# Substitutions in an antibody Fv modelled against a CRM domain protein

The target is a CRM domain-containing protein from Lapidilactobacillus.

Target sequence: MLTSKQKRFLKSKANRLRPSLQVGKNGLNDAFVDDLVRTLETHELLKINILQNSDETAAELSQTLAETIPNLTVVQSLGRVLTLYRPASKIKNRKLSEEVNAIK

Starting Fv, numbered sequentially along each chain: VH: EVQLVQSGAEVKKPGSSVKVSCKASGYDIFRIFIHWVRQAPGQGLEWIGEIIPVVDSVKYNQKFKDRATLTVDKSTSTAYMELSSLRSEDTAVYYCARREYNSGIIYLSVWGQGTLVTVSS VL: DIQMTQSPSSVSASVGDRVTITCKASQSIKKYLAWYQQKPGKSPKLLIYKKKKLQSGVPSRFSDSGSGTDFTLTISSLQPEDFATYFCQQSFDELRTFGGGTKVEIK

Every structure and every judgement of binding here is predicted rather than measured.

## 1. Heavy positions 101, 103 and 104

The first mutant changes Y to I at position 101, S to G at 103 and G to S at 104, all in heavy CDR3. Predicted binding moves upward, and this becomes the parent sequence.

The starting Fv cannot be placed reliably on the target, but the mutant can. Heavy I101 rests against target L28, T64 and T68, and its backbone hydrogen-bonds to target D30. Heavy G103 pairs backbone to backbone with target L28, while heavy S104 hydrogen-bonds to target E56 and T64. The new loop seems suited to lying along exposed target backbone, although the substitutions cannot be credited separately here.

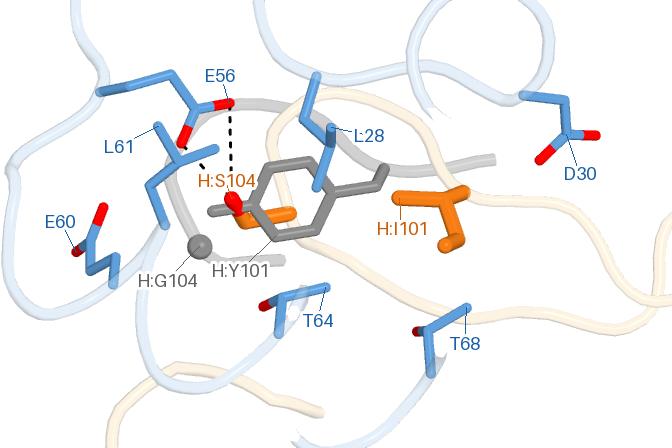
Heavy Y to I at 101 and G to S at 104, with old side chains gray, new ones orange, and target residues including L28, D30, E56 and T64 blue. In every panel, a dashed line is a polar contact in that particular model; only those that persist from model to model count as bonds in the text.

## 2. Heavy positions 32, 52 and 55

This mutant changes I to Y at position 32 in heavy CDR1, with I to F at 52 and V to I at 55 in heavy CDR2. The computed verdict is an improved binder, and all three substitutions are kept.

Heavy Y32 reaches target D30, where isoleucine had no lasting contact. Heavy F52 trades a glancing contact with target T68 for packing against V37, and heavy I55 keeps target P70 while exchanging V37 for R86. Larger side chains plausibly fill this surface better. Nearby, heavy F33 shifts from target V33 and T68 to P70, heavy R99 gains a hydrogen bond to the target T68 backbone, and heavy K59 loses its bond to the target E67 backbone.

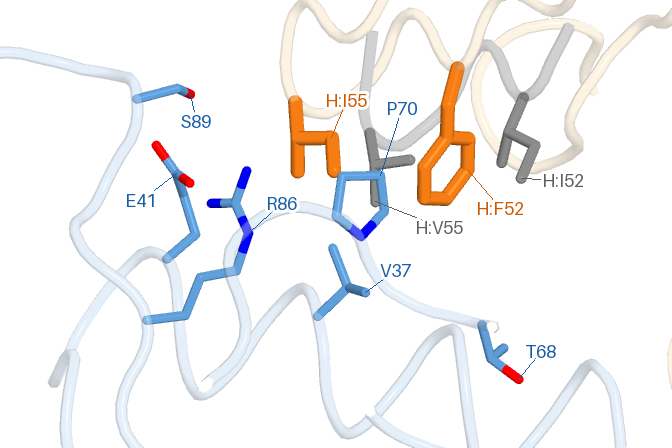
Heavy I to F at 52 and V to I at 55, with target V37, T68, P70 and R86.

## 3. Light position 32

With Y to F at position 32 in light CDR1, the mutant is predicted to perform worse than the parent sequence and is set aside. Tyrosine hydrogen-bonds to target T64, whereas phenylalanine, lacking the hydroxyl, only lies against target Q63 and T64. In this background, packing on polar helix residues apparently does not repay the lost bond.

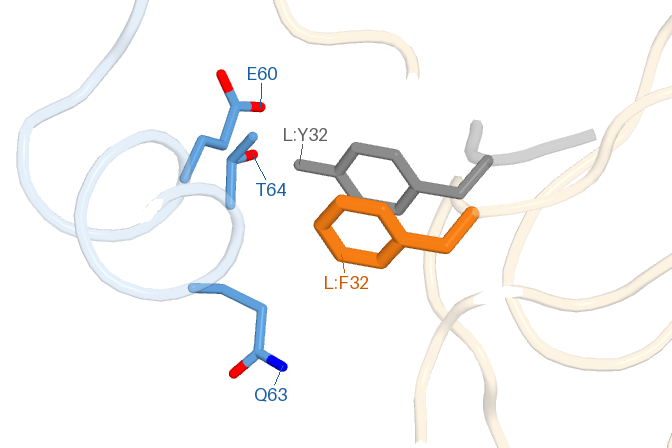
Light Y to F at 32, with target E60, Q63 and T64.

## 4. Light position 93

Changing D to S at position 93 in light CDR3 probably makes no difference to modelled binding, and the parent sequence stands. Either residue only grazes target E67. Removing a negative charge near a glutamate might seem useful, but the contact is presumably too marginal to matter.

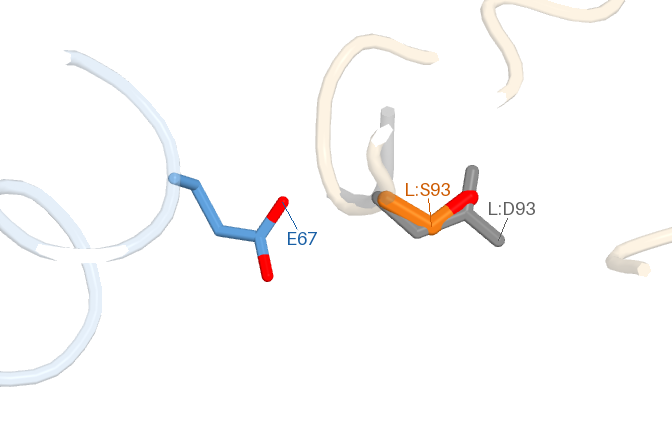
Light D to S at 93, with target E67.

## 5. Heavy position 104

Reverting S to G at position 104 in heavy CDR3 sends predicted binding sharply downward, so serine stays. In the current parent sequence, its side chain hydrogen-bonds to target E56 and the backbone of target L28. Glycine preserves the main-chain pairing with L28 but loses the side-chain bonds. This isolated substitution suggests that the small hydroxyl anchors the loop by bridging separate stretches of the target.

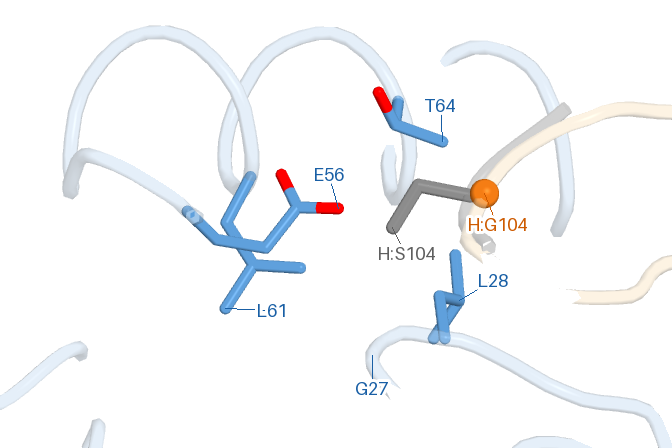
Heavy S to G at 104, with target G27, L28 and E56.

## 6. Heavy position 33

For F to Y at position 33 in heavy CDR1, the prediction is an impaired binder, which is not kept. Both rings contact target P70, and the added hydroxyl bonds to the target T68 backbone. However, heavy I101 loses its packing against T68. The new bond may not cover that loss and the cost of taking a hydroxyl out of water.

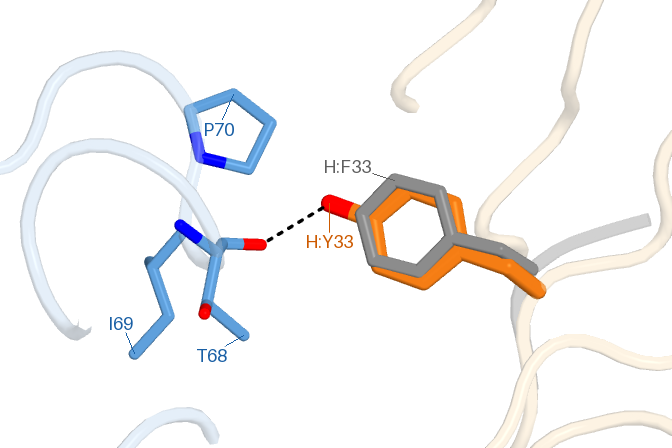
Heavy F to Y at 33, with target T68, I69 and P70.

## 7. Heavy position 54

With V to F at position 54 in heavy CDR2, the mutant is predicted to outperform the parent sequence and replaces it. Valine hardly reaches target V37 and S89, whereas phenylalanine lies across V37, R38 and E41 on a target helix. The ring probably covers both the valine and the nonpolar stems of the charged residues. Heavy R31 also gains packing against target R38.

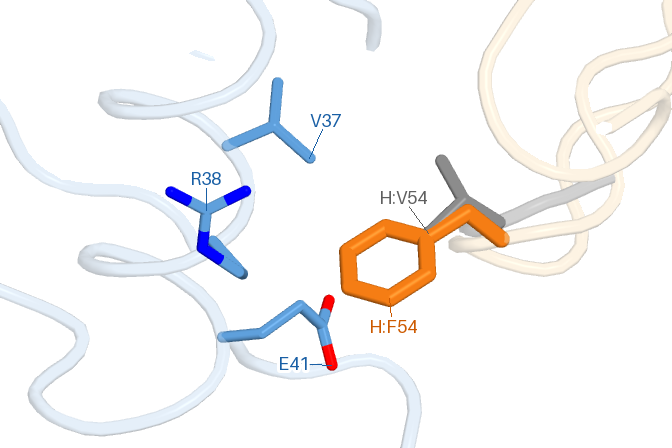
Heavy V to F at 54, with target V37, R38 and E41.

## 8. Heavy position 54

Changing F to I at heavy position 54 is expected to impair binding, so phenylalanine remains. Isoleucine only brushes target V37, R38 and S89, and no longer meets E41. Hydrophobicity alone therefore seems insufficient: like valine, this branched side chain lacks the reach and broad face of the ring.

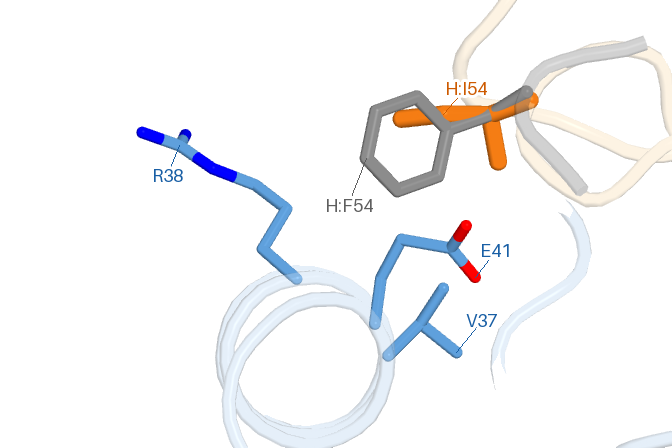
Heavy F to I at 54, with target V37, R38 and E41.

## 9. Light positions 32, 93 and 94

This mutant combines Y to F at position 32, D to S at 93 and E to S at 94 in the light chain. Predicted binding moves in neither direction, and nothing is adopted.

Light F32 gives up the hydrogen bond to target T64, and light K30 loses its bond to target Q63. Light S93 stays peripheral, but the backbone of light S94 now bonds to target E67, which the glutamate only skimmed. That bond, or reduced negative charge near E67, may offset the loss of tyrosine.

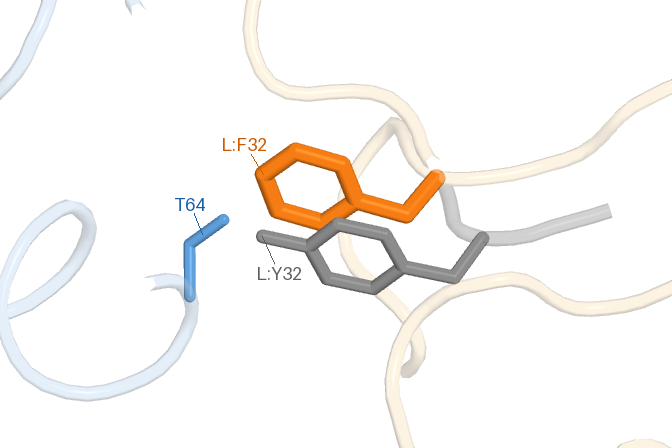
Light Y to F at 32, with target T64.

## 10. Heavy positions 102 and 106, light position 32

Here N to K at position 102 and I to R at 106 in heavy CDR3 accompany Y to F at light position 32. The computed verdict is an equivalent binder, leaving the parent sequence unchanged.

Heavy K102, like the asparagine, scarcely meets the target. Heavy R106 retains packing against target T68 and extends to E67, while heavy I101 exchanges packing on target D30 for V33. Light F32 again loses the bond to target T64. Arginine's longer reach toward an acidic residue may compensate, but its effect is not isolated.

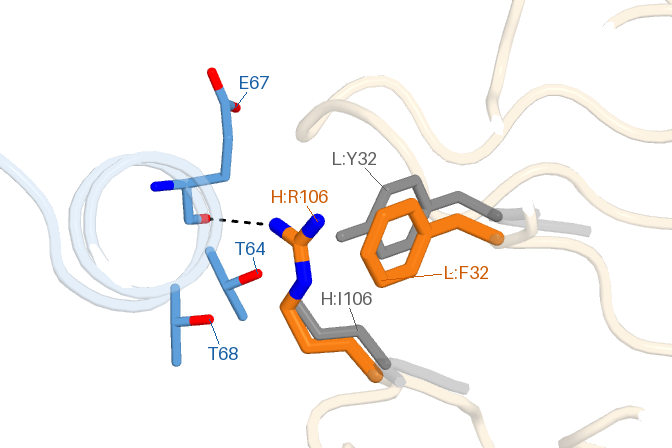
Heavy I to R at 106 and light Y to F at 32, with target T64, E67 and T68.

## 11. Heavy positions 57 and 99, light position 32

With S to F at heavy position 57, R to H at heavy 99 and Y to H at light 32, the mutant is predicted to perform far worse than the parent sequence and is discarded.

Heavy F57 contacts target P70, as serine did. Heavy H99 loses arginine's hydrogen bond to the target T68 backbone, and light H32 touches target T64 without bonding to it. Histidine may be too short at both sites. New packing by heavy I101 on target V33, replacing D30, and by heavy S104 on target L28 does not rescue the mutant.

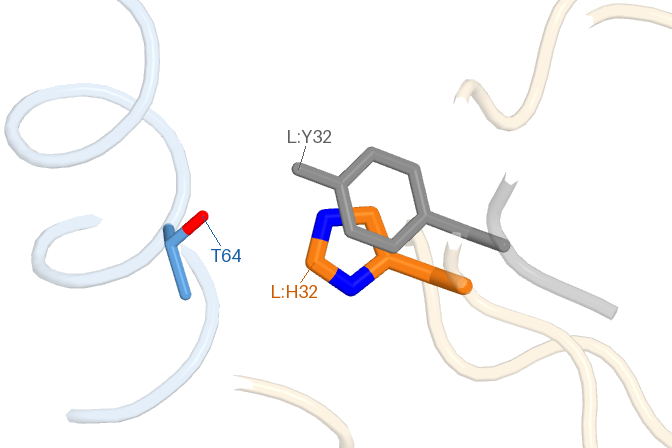
Light Y to H at 32, with target T64.

## 12. Light position 30

Changing K to S at position 30 in light CDR1 probably leaves modelled binding unaltered, and lysine is retained. Its hydrogen bond to target Q63 disappears, and serine finds no lasting replacement. A bond made by a flexible lysine may be worth little when water can satisfy both partners.

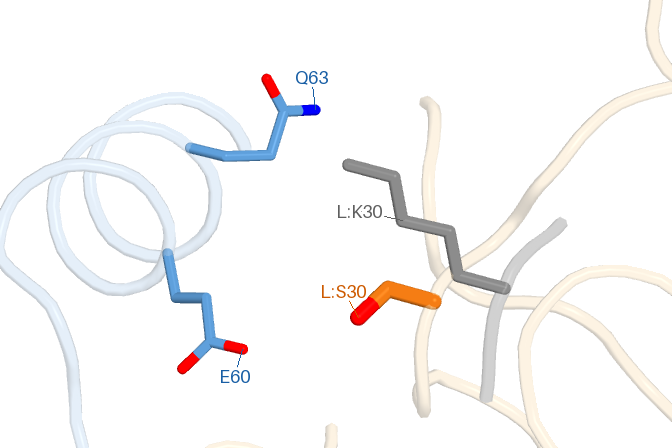
Light K to S at 30, with target E60 and Q63.

## 13. Heavy positions 31 and 54, light position 96

The substitutions are R to H at heavy position 31, F to V at heavy 54 and R to G at light 96. Predicted binding falls steeply, and the parent sequence stands.

The mutant has no dependable placement, so only the former contacts can be described. Heavy R31 forms a salt bridge with target D34 and lies against target R38 despite their like charges. Heavy F54 covers the same helix, and light R96 bonds to the target E67 backbone. Valine is already disfavored at heavy 54, but each arginine's share of the loss is unknown.

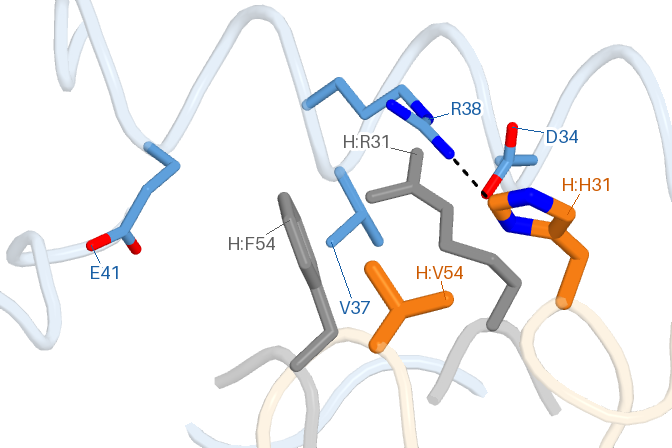
Heavy R to H at 31 and F to V at 54, with target D34, V37, R38 and E41.

## 14. Heavy positions 55, 99 and 102

For I to S at position 55, R to N at 99 and N to Y at 102 in the heavy chain, the prediction is a severely impaired binder, which is dropped.

Again no reliable complex emerges. In the parent sequence, heavy I55 sits against target E41, P70 and R86, heavy R99 bonds to the target T68 backbone, and heavy N102 grazes target L28 and N29. Shortening the first two plausibly removes their contacts, though the bulky tyrosine could also disturb heavy CDR3.

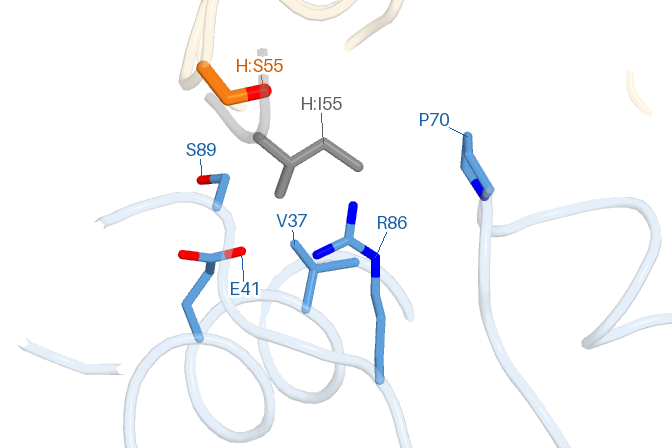
Heavy I to S at 55, with the mutant overlaid on the parent's pose beside target E41, P70 and R86.

## 15. Heavy positions 32, 52 and 104

With Y to N at position 32, F to L at 52 and S to I at 104 in the heavy chain, the mutant is predicted to fare much worse than the parent sequence and is rejected.

Heavy N32 and L52 lose contact with target D30 and V37, respectively. Heavy I104 abandons serine's hydrogen bonds, instead lying against target E56, E60 and T64 and bonding to T64 through its backbone. Heavy I101 loses its backbone pairing with target D30 and its packing on T68. The loop appears to be unseated, and gains elsewhere, including a salt bridge from light K31 to target E60, do not compensate.

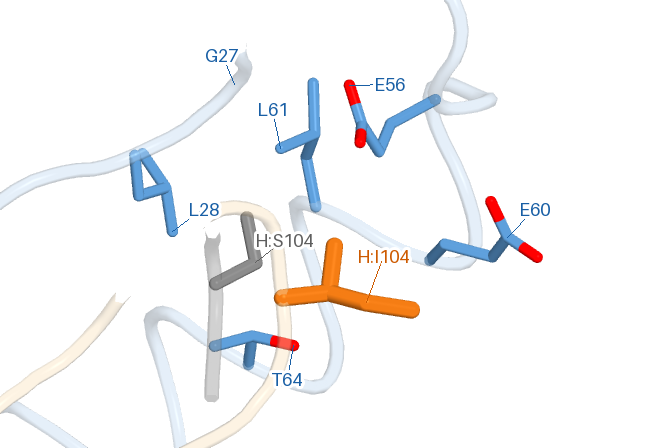
Heavy S to I at 104, with target L28, E56, E60 and T64.

## 16. Heavy positions 52 and 100, light position 93

Combining F to L at heavy position 52, E to N at heavy 100 and D to S at light 93 is expected to make no real difference to binding, and none is carried forward.

Heavy L52 again loses target V37, light K30 loses its bond to target Q63, and light S93 remains marginal. Meanwhile, heavy N100 replaces a negative charge near target D30 with a neutral amide that packs and hydrogen-bonds there. Relief of repulsion may balance the lost packing.

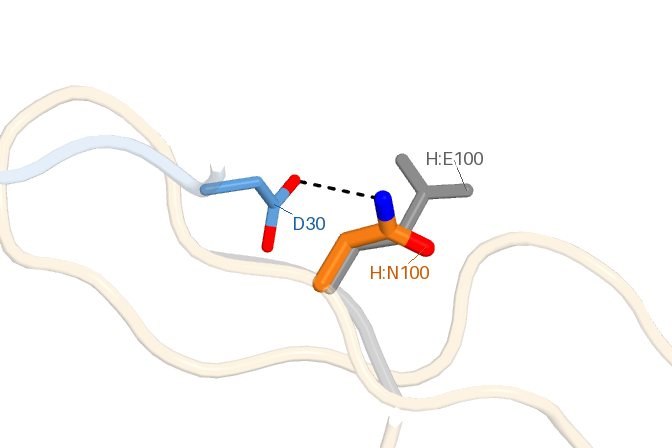
Heavy E to N at 100, with target D30.

## 17. Heavy positions 54 and 57, light position 96

This mutant changes F to Y at heavy position 54, S to T at heavy 57 and R to S at light 96. Predicted binding moves far downward, and the parent sequence is kept.

Heavy Y54 holds target V37 and R38 but loses E41, while heavy T57 preserves contact with target P70. Light S96 loses the hydrogen bond to the target E67 backbone. Both mutants lacking light R96 fare very poorly, which implicates this arginine, but both also alter heavy F54.

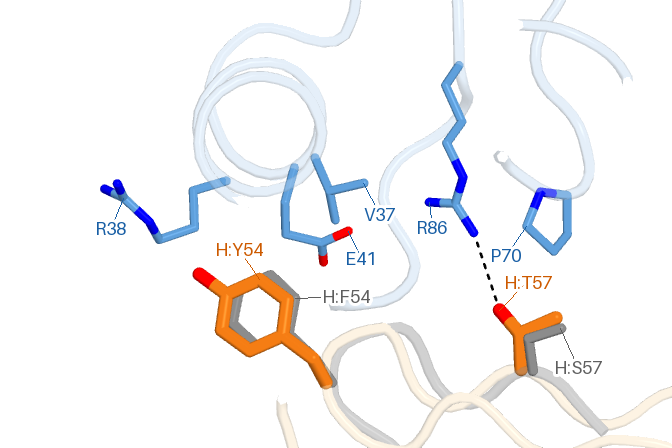
Heavy F to Y at 54 and S to T at 57, with target V37, R38, E41 and P70.

## The resulting design and the target's preferences

The best design is mutant 7, which also carries the substitutions of mutants 1 and 2. It is predicted to bind far better than the starting Fv, with moderate confidence in the modelled interface.

Final sequence: VH: EVQLVQSGAEVKKPGSSVKVSCKASGYDIFRYFIHWVRQAPGQGLEWIGEIFPFIDSVKYNQKFKDRATLTVDKSTSTAYMELSSLRSEDTAVYYCARREINGSIIYLSVWGQGTLVTVSS VL: DIQMTQSPSSVSASVGDRVTITCKASQSIKKYLAWYQQKPGKSPKLLIYKKKKLQSGVPSRFSDSGSGTDFTLTISSLQPEDFATYFCQQSFDELRTFGGGTKVEIK

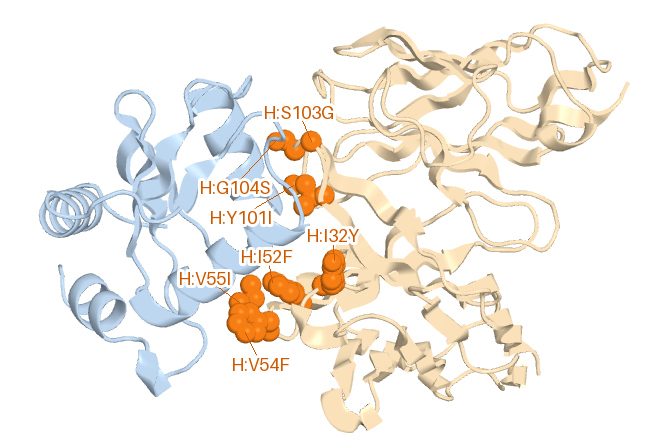
The final complex, with the target pale blue, the binder pale orange, and side chains that differ from the start as orange spheres.

The predictions favor a heavy CDR3 that pairs with the backbone of target L28 and D30 through I101, G103 and S104, with a small hydroxyl at heavy 104 bridging target L28 and E56. They also favor phenylalanine at heavy 54 across target V37, R38 and E41, phenylalanine at heavy 33 against target P70, and tyrosine at light 32 bonding to target T64, although some combinations tolerate losing that tyrosine.

Evidence from combined substitutions is less specific. It supports aromatic residues at heavy 32 and 52, a hydrophobic residue at heavy 55, and arginines at heavy 31, heavy 99 and light 96, which reach target D34 and the backbones of target T68 and E67, respectively. Light 30 and 93 accept serine with little predicted effect. The predictions argue against glycine at heavy 104, valine or isoleucine at heavy 54, an added hydroxyl at heavy 33 and, more tentatively, bulk at heavy 104 or shorter side chains in place of those arginines.